Biochemist: Which surface of the target does this antibody Fv cover?

Structural biologist: The target is a DUF3024 domain-containing protein from Gammaproteobacteria. The Fv covers a short helix, the neighbouring strands and several surrounding loops. The structures and binding changes we discuss are all computed, with none confirmed by measurement.

Biochemist: We number sequentially along each chain. The target is: MSQYTFPVTPQLNAISEFLSEAHARIQQNFTTINPVVGINQQMRASGIPADVITIDCLTSNRRILIILHDSTPDVARYQFGKRDRDPEKAYREIALNALTADQLYQWMGEYFSE

The starting Fv is: VH: EVQLVQSGAEVKKPGASVKVSCKASGYTFTLSFFYWVRQAPGQGLEWIGEIVDFLGIINFNEKFKSRATLTVDTSTSTAYLELSSLRSEDTAVYYCARGAGYRYWGQGTLVTVSS VL: DIQMTQSPSSLSASVGDRVTITCKASQNINSYLAWFQQKPGKAPKGLIYSASTLHSGVPSRFSGSGSGTDFTLTISSLQPEDFATYYCQQLYSSSRTFGQGTKVEIK

Co-folded model of the target and the binder:
Amino acid sequence: MSQYTFPVTPQLNAISEFLSEAHARIQQNFTTINPVVGINQQMRASGIPADVITIDCLTSNRRILIILHDSTPDVARYQFGKRDRDPEKAYREIALNALTADQLYQWMGEYFSE
Amino acid sequence: EVQLVQSGAEVKKPGASVKVSCKASGYTFTLSFFYWVRQAPGQGLEWIGEIVDFLGIINFNEKFKSRATLTVDTSTSTAYLELSSLRSEDTAVYYCARGAGYRYWGQGTLVTVSS
Amino acid sequence: DIQMTQSPSSLSASVGDRVTITCKASQNINSYLAWFQQKPGKAPKGLIYSASTLHSGVPSRFSGSGSGTDFTLTISSLQPEDFATYYCQQLYSSSRTFGQGTKVEIK
Repeated sequence: MSQYTFPVTPQLNAISEFLSEAHARIQQNFTTINPVVGINQQMRASGIPADVITIDCLTSNRRILIILHDSTPDVARYQFGKRDRDPEKAYREIALNALTADQLYQWMGEYFSE
Repeated sequence: EVQLVQSGAEVKKPGASVKVSCKASGYTFTLSFFYWVRQAPGQGLEWIGEIVDFLGIINFNEKFKSRATLTVDTSTSTAYLELSSLRSEDTAVYYCARGAGYRYWGQGTLVTVSS
Repeated sequence: DIQMTQSPSSLSASVGDRVTITCKASQNINSYLAWFQQKPGKAPKGLIYSASTLHSGVPSRFSGSGSGTDFTLTISSLQPEDFATYYCQQLYSSSRTFGQGTKVEIK
């Protein structure tokens, strides 16, 4: 059973490995948050060359949104928002090589504890 | 359960503008993106453009790029197509769509441009 | 723009027949192709995306195949409700284009 209908890009593969590590560390060190990671490649079915990653905290209704667009492979766009509404229009940028497991751990621990 | 409800039919004169709305409902959350397609009487489907608001992307069929404007009001989950400088050949049913692979479609809005 | 050419323009078939519609792209579009069904007086309905992936709720008698430039929509056993016009659309370039349509009439 395949979860993907499209090839996994190098960018998505790298972030997925860091997400897996950061998620495990969050579950070890926090009892009140249990983030749920979603990877959405379905925009590609509409010809939009981007993958969307959501990291959701269900108890606080908070969401970290990360966008990986094929035209900017060295950059991730991100936003701290909420699960039940559309993202704001302005995104912040981070170099992909700075989006490490430590960085993801820090984002999840800080934003989901607020 | 997702529903797209478009504004009602319009009759316009050549040179006027029209603004068609497309309200989405049935979401618990959404990533705003909409597609616009039209169909002239007795003709096939013609792609107008798309807006992927959360990515800051708007793509147009070059034929419409100078006359079309796509916007989204995220507070009401409503997309808009505005087409200016109307001509008789712009008479068509205008559809909005959304979802991966154009899964959900509005009911269509007939725009008639009479000479 | 990438031109999408459908064949045939129309066909007539009986209930139970296997129906095949082709779509040819003027250049390689990989598997970025969608199929749509439209009944008279109604909005189009998405059937297939990524050349071969059925949308949920679409009957399994519909299937899509192909990659590159040549694509096929197959209805394995035509039903009365399958009377419609079918369109392909390429989603490879940012200027999406539809095929001209194939009308399927039930005898």

Each variant is compared with the template, the best design so far. What does light Tyr49 to Ile do to affinity?

Structural biologist: It lowers predicted affinity. This framework tyrosine rests against Ala45 in the target's helix. The variant cannot be placed reliably, but a shorter, branched isoleucine probably cannot replace the ring's broad surface.

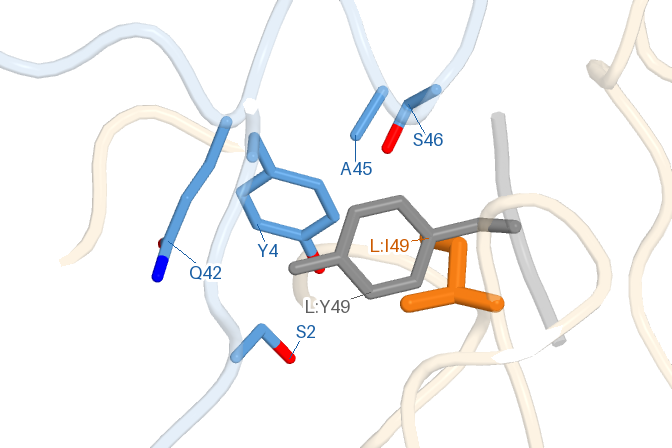
Light Tyr49 to Ile near target Gln42, Ala45 and Ser46, with the old side chain gray, the new one orange and target residues blue. The close-ups each come from a single predicted structure, whose polar contacts are dashed; only those that persist from model to model count as bonds in the text.

Biochemist: Take heavy Asp53 to Tyr and Ile57 to Thr, with light Tyr32 to Phe and Thr53 to His. Variant and template bind about equally: true or false?

Structural biologist: True, as predicted, so the template stays. Heavy Tyr53 leans on target Lys89 in place of a salt bridge, and light Phe32 leaves target Phe6, only brushing Arg44. The other swaps remove marginal contacts. New packing on target Met43 and Tyr4 may compensate.

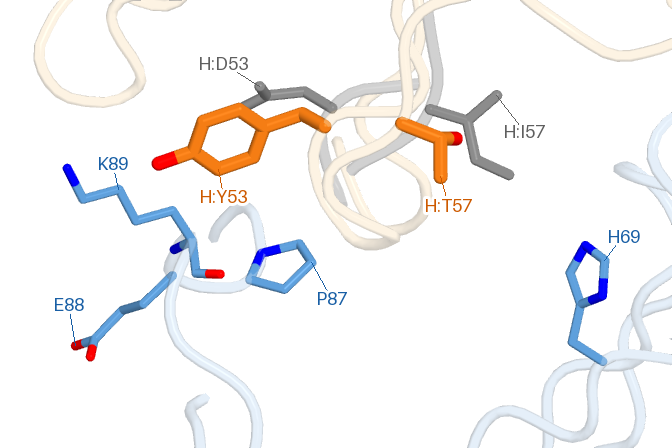
Heavy Asp53 to Tyr and Ile57 to Thr, with target His69, Glu88 and Lys89.

Biochemist: Would you expect heavy Gly101 to Ala to loosen the hold?

Structural biologist: No, the predicted hold tightens, making this the template. This CDR-H3 position keeps its backbone hydrogen bond to target Ser46. Heavy Tyr27, Leu55 and Ile57 gain contacts with target Asp86, Met43 and Ile48, respectively, while some others, including heavy Gly99's bond to Ser46, disappear. The methyl group may steady the loop.

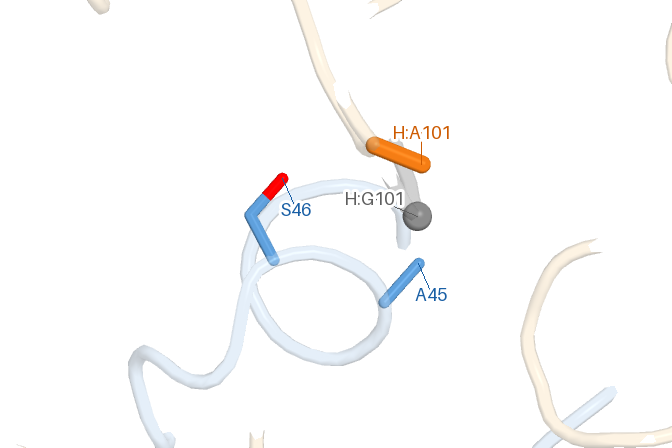
Heavy Gly101 to Ala beside target Ala45 and Ser46.

Biochemist: Suppose we swap heavy Phe29 to Gln, Tyr35 to Gly, Ile57 to Leu and Asn59 to Val. An upgrade?

Structural biologist: No, a large predicted downgrade, without a dependable structure. In the template, Phe29 covers target Val52, Thr54 and Leu65, Tyr35 hydrogen-bonds to Ser46, and the other two lie by Ile48. Losing both rings is a plausible cause, though no swap is isolated.

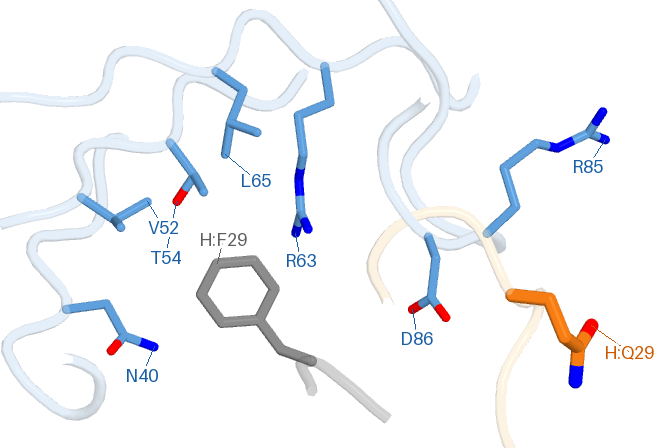
Heavy Phe29 to Gln, laid onto the template's pose, near target Val52, Thr54 and Leu65.

Biochemist: What does heavy Ala101 to Pro do?

Structural biologist: Computed affinity falls, and the binding geometry becomes uncertain. Alanine's backbone bonds to target Ser46. Proline lacks an amide hydrogen and restricts the backbone, and either could disrupt that arrangement.

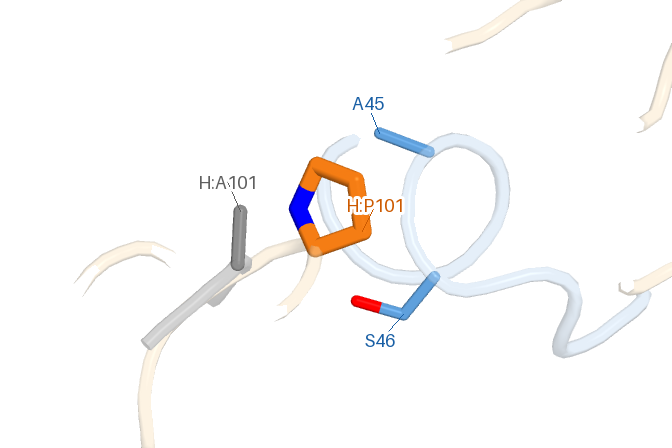
Heavy Ala101 to Pro beside target Ala45 and Ser46.

Biochemist: Heavy Phe33 to Asp, Gly99 to Ala and Ala101 to Gly, plus light Ser31 to Gly, leave binding about equal. True or false?

Structural biologist: False; the variant is predicted to bind better and becomes the template. Asp33 retains phenylalanine's contact with target Met43 but not Ser46. Ala99 still grazes Ser46, Gly101 keeps the backbone bond, and light position 31 stays out of contact. Heavy Leu31, Tyr35 and Val52 gain packing on target Ile67, Ser46 and Met43, respectively, while heavy Tyr27 loses contacts. Removing a bulky ring may let its neighbours settle closer, but the credit belongs to the set.

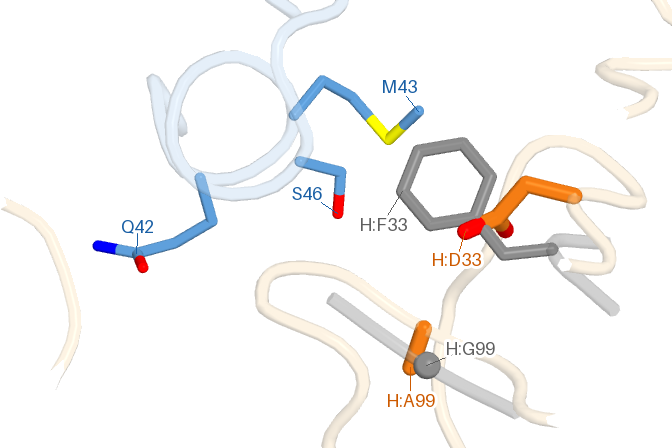
Heavy Phe33 to Asp and Gly99 to Ala, with target Gln42, Met43 and Ser46.

Biochemist: Would heavy Ala99 to Val with light Leu91 to Lys loosen the hold?

Structural biologist: Yes, greatly, in the prediction, and the Fv binds in a different pose. Val99 loses alanine's faint touch on target Ser46. Light Leu91 lies against that serine, whereas Lys91 forms a salt bridge with target Glu17. Extra bulk and a buried charge may be unwelcome around Ser46.

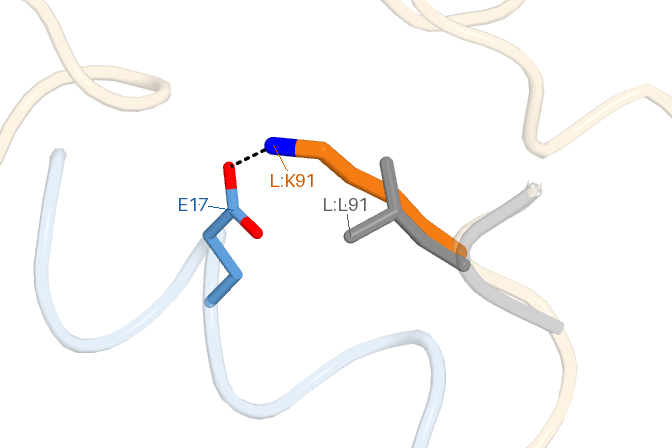
Light Leu91 to Lys with target Glu17, the old binder laid onto the new pose.

Biochemist: Suppose heavy Gly101 goes to Tyr. Is that an upgrade?

Structural biologist: No, a steep computed downgrade, with no trustworthy placement. Glycine's backbone bond to target Ser46 brings the loop close to the helix. There is apparently room for alanine's methyl, but probably not for a ring.

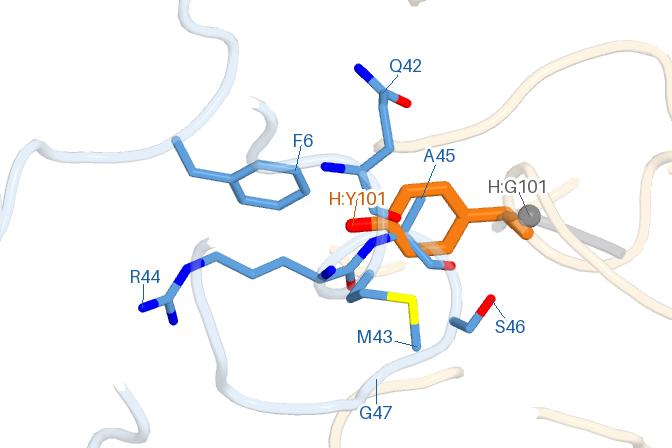
Heavy Gly101 to Tyr, laid onto the template's pose, beside target Ala45, Ser46 and Gly47.

Biochemist: What does heavy Phe29 to Trp do to affinity?

Structural biologist: Nothing meaningful; predicted affinity holds steady and the template stands. In CDR-H1, phenylalanine touches target Val52 and Leu65. Tryptophan keeps Val52 and trades Leu65 for Asn40, Thr54 and Arg63, while heavy Tyr27 loses a hydrogen bond to target Arg83. The site seems to accommodate a larger ring without rewarding it.

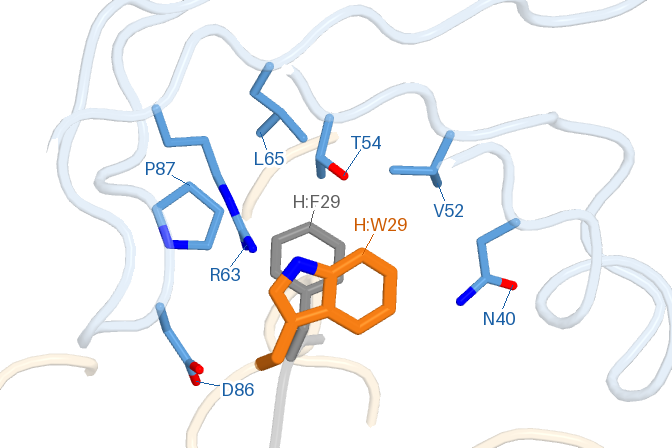
Heavy Phe29 to Trp among target Asn40, Val52, Thr54, Arg63 and Leu65.

Biochemist: Combine heavy Phe29 to Trp and Asp33 to Leu with light Leu91 to Gln and Arg96 to Leu. Binding stays about equal: true or false?

Structural biologist: False; it is predicted to be far worse, and the geometry is unresolved. Trp29 is tolerated alone, so suspicion falls on the others. Heavy Asp33 meets target Met43, light Leu91 meets Ser46, and light Arg96 hydrogen-bonds to the backbone of Gly47, which a leucine side chain cannot do.

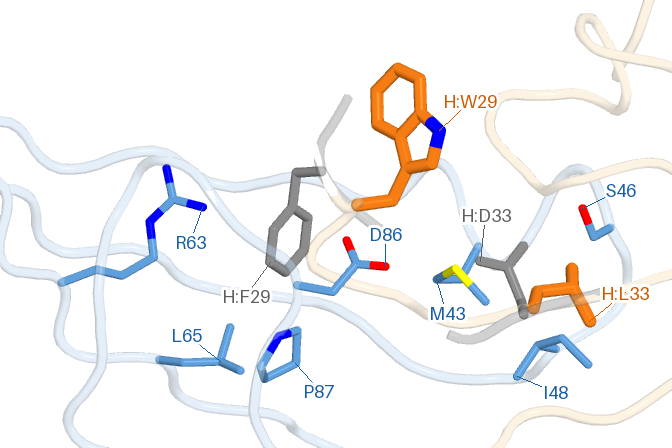
Heavy Phe29 to Trp and Asp33 to Leu, laid onto the template's pose, near target Met43, Ser46 and Leu65.

Biochemist: Would you expect heavy Asp53 to His with Ala100 to Gly to loosen the hold?

Structural biologist: No, the modelled hold is much tighter, and this becomes the template. His53 gives up the salt bridge to target Lys89 and makes no lasting contact. Ala100 presses on target Gln42, whereas Gly100 skims Gln42, Ala45 and Ser46. Light Tyr49 gains target Phe6, though heavy Tyr27 and Phe54 each lose a contact. Glycine might let the loop fit the helix better, but the contacts don't explain so large a gain, and neither swap is tested alone.

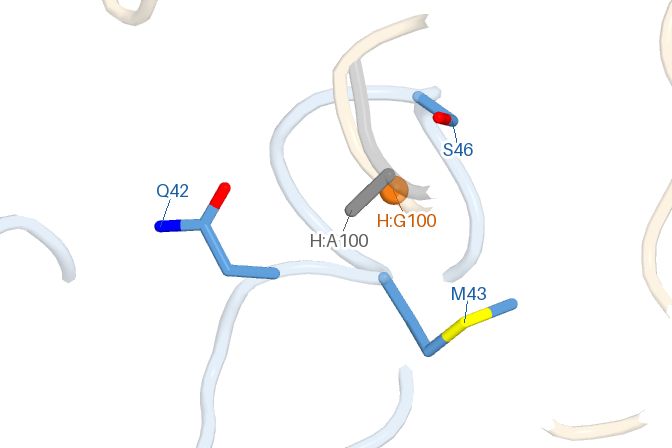
Heavy Ala100 to Gly beside target Gln42, Met43 and Ser46.

Biochemist: Suppose we make heavy Val52 to Ile, Phe54 to Leu and Tyr102 to Arg, plus light Ser95 to Gly. An upgrade?

Structural biologist: No, a major predicted downgrade, with no credible complex. In the template, heavy Val52 fits against target Met43 and Ile48, Phe54 spans Leu65, Ile67, Gln79, Pro87 and Tyr91, and Tyr102 touches Ser46. Light Ser95 makes no steady contact. Reshaping several packed side chains together probably spoils the fit.

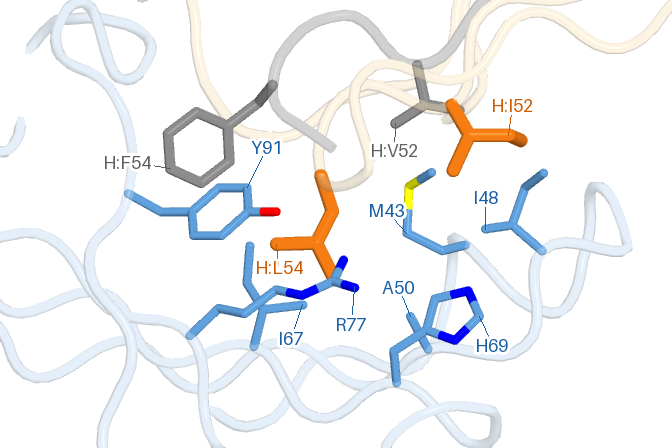
Heavy Phe54 to Leu and Val52 to Ile, laid onto the template's pose, near target Met43, Ile48, Ile67 and Tyr91.

Biochemist: What do heavy Tyr35 to Glu and light Tyr32 to Phe do?

Structural biologist: They sharply lower predicted affinity and leave the pose in doubt. Heavy Tyr35 both touches and hydrogen-bonds to target Ser46, while light Tyr32 lies against Phe6. Since light Phe32 appears in an earlier neutral variant, I suspect Glu35, which replaces a ring with a charge that is costly to bury.

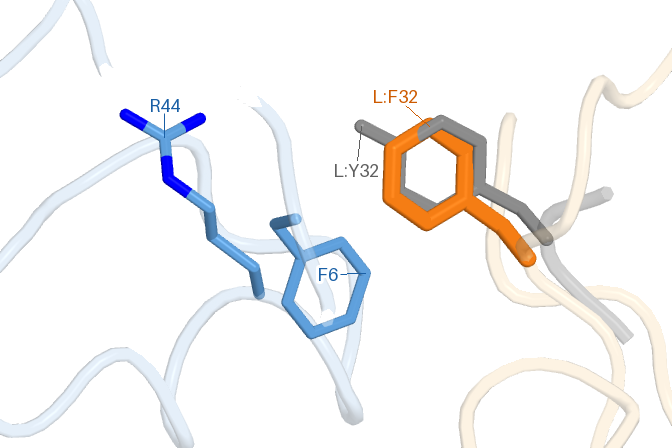
Light Tyr32 to Phe, laid onto the template's pose, with target Phe6 and Arg44.

Biochemist: Heavy Gly100 to Gln and Gly101 to Gln, with light Thr53 to Gly and Leu91 to Gln, bind about like the template. True or false?

Structural biologist: False; computed binding is much weaker, with no reliable arrangement. Both glycines and light Leu91 sit by target Ser46, while light Thr53 only grazes Thr5. The glutamines probably crowd the helix, though their individual effects are unknown.

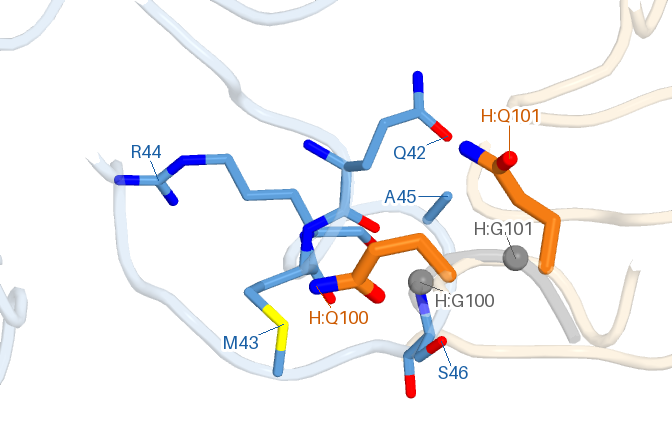
Heavy Gly100 to Gln and Gly101 to Gln, laid onto the template's pose, along target Gln42, Ala45 and Ser46.

Biochemist: Would heavy Gly101 to Phe and Arg103 to Tyr, with light Ser50 to Lys and Thr53 to Val, loosen the hold?

Structural biologist: Yes, severely, by prediction, and the Fv's position is unclear. Phe101 puts a ring at the backbone bond to target Ser46, where tyrosine alone is already damaging. Light Lys50 also replaces a small residue against target Phe6. Heavy Arg103 and light Thr53 have little or no target contact to lose.

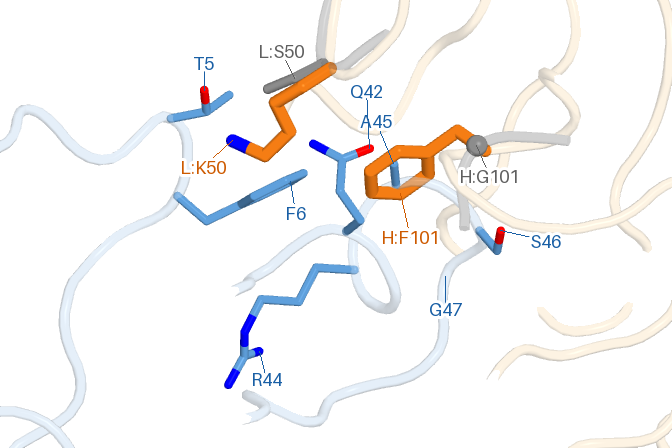
Heavy Gly101 to Phe and light Ser50 to Lys, laid onto the template's pose, near target Phe6, Ala45 and Ser46.

Biochemist: Suppose we swap heavy Ser32 to Gly, Phe54 to Leu and Arg103 to Lys, plus light Gly31 to Ser. An upgrade?

Structural biologist: No, a predicted downgrade. Leu54 keeps target Ile67 and Pro87 but loses Leu65, Gln79 and Tyr91. Gly32 drops a slight contact with target Asp86, and the other two positions remain out of contact. Despite gains on target Val52, Thr54 and Lys89, the underfilled site around heavy Leu54 is the likeliest cause.

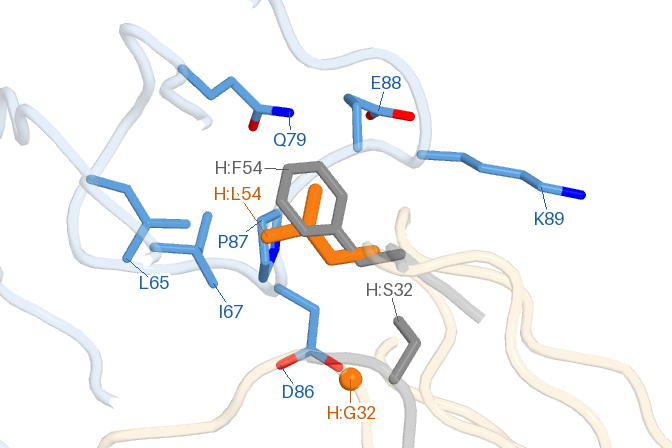
Heavy Phe54 to Leu and Ser32 to Gly, with target Leu65, Ile67, Gln79, Asp86 and Pro87.

Biochemist: What do heavy Asp33 to Phe and Phe54 to Tyr do to affinity?

Structural biologist: Predicted affinity drops a long way. Phe33 contacts target Ile48 instead of Met43. Tyr54 keeps Pro87 and Tyr91 but loses Leu65, Ile67 and Gln79. Heavy Leu55 picks up Met43, while light Tyr49 and Leu91 lose target Phe6 and Ser46. The hydroxyl may suit the largely hydrophobic site poorly, or Phe33 may displace its neighbours.

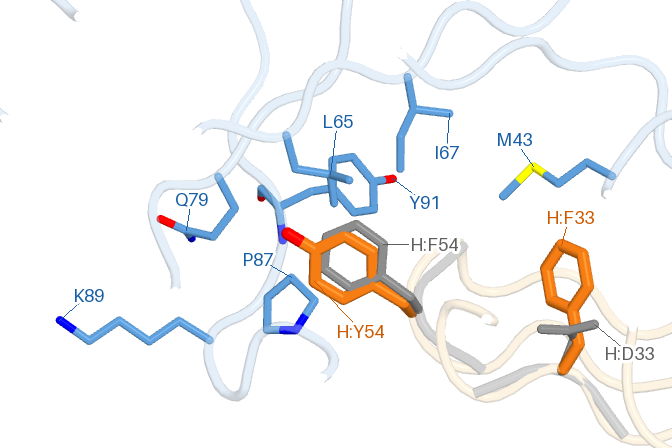
Heavy Phe54 to Tyr and Asp33 to Phe, with target Met43, Leu65, Ile67, Pro87 and Tyr91.

Biochemist: Which design is best overall?

Structural biologist: The one carrying heavy Phe33 to Asp, Asp53 to His, Gly99 to Ala and Ala100 to Gly, plus light Ser31 to Gly. It is predicted to bind far better than the start, with moderate confidence in its interface.

Its sequence is: VH: EVQLVQSGAEVKKPGASVKVSCKASGYTFTLSDFYWVRQAPGQGLEWIGEIVHFLGIINFNEKFKSRATLTVDTSTSTAYLELSSLRSEDTAVYYCARAGGYRYWGQGTLVTVSS VL: DIQMTQSPSSLSASVGDRVTITCKASQNINGYLAWFQQKPGKAPKGLIYSASTLHSGVPSRFSGSGSGTDFTLTISSLQPEDFATYYCQQLYSSSRTFGQGTKVEIK

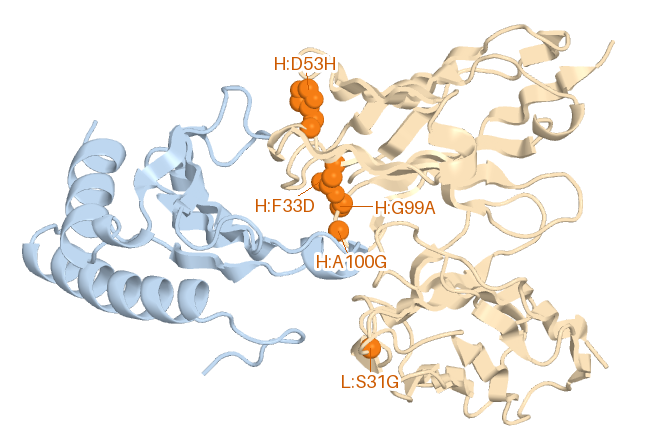
The final complex, target pale blue and binder pale orange, with side chains that differ from the start as orange spheres.

Biochemist: So what does this target want from a binder?

Structural biologist: The predictions favor a close fit around target Ser46: glycine or alanine at heavy 99 through 101, ringed by heavy Tyr35, heavy Tyr102 and light Leu91, with light Arg96 bonding to target Gly47. They favor phenylalanine at heavy 54 against target Leu65, Ile67 and Tyr91, phenylalanine or tryptophan at heavy 29, and tyrosine at light 49. In the best design, heavy Leu31, Asp33 and Val52 surround target Met43, and heavy Thr30 and Arg98 engage Asp86. The salt bridge to target Lys89 appears dispensable.

They disfavor proline or a large side chain at heavy 101, and isoleucine at light 49. Less certainly, because those swaps come in groups, they argue against new charges at heavy 35 or light 91, and against leucine or tyrosine at heavy 54.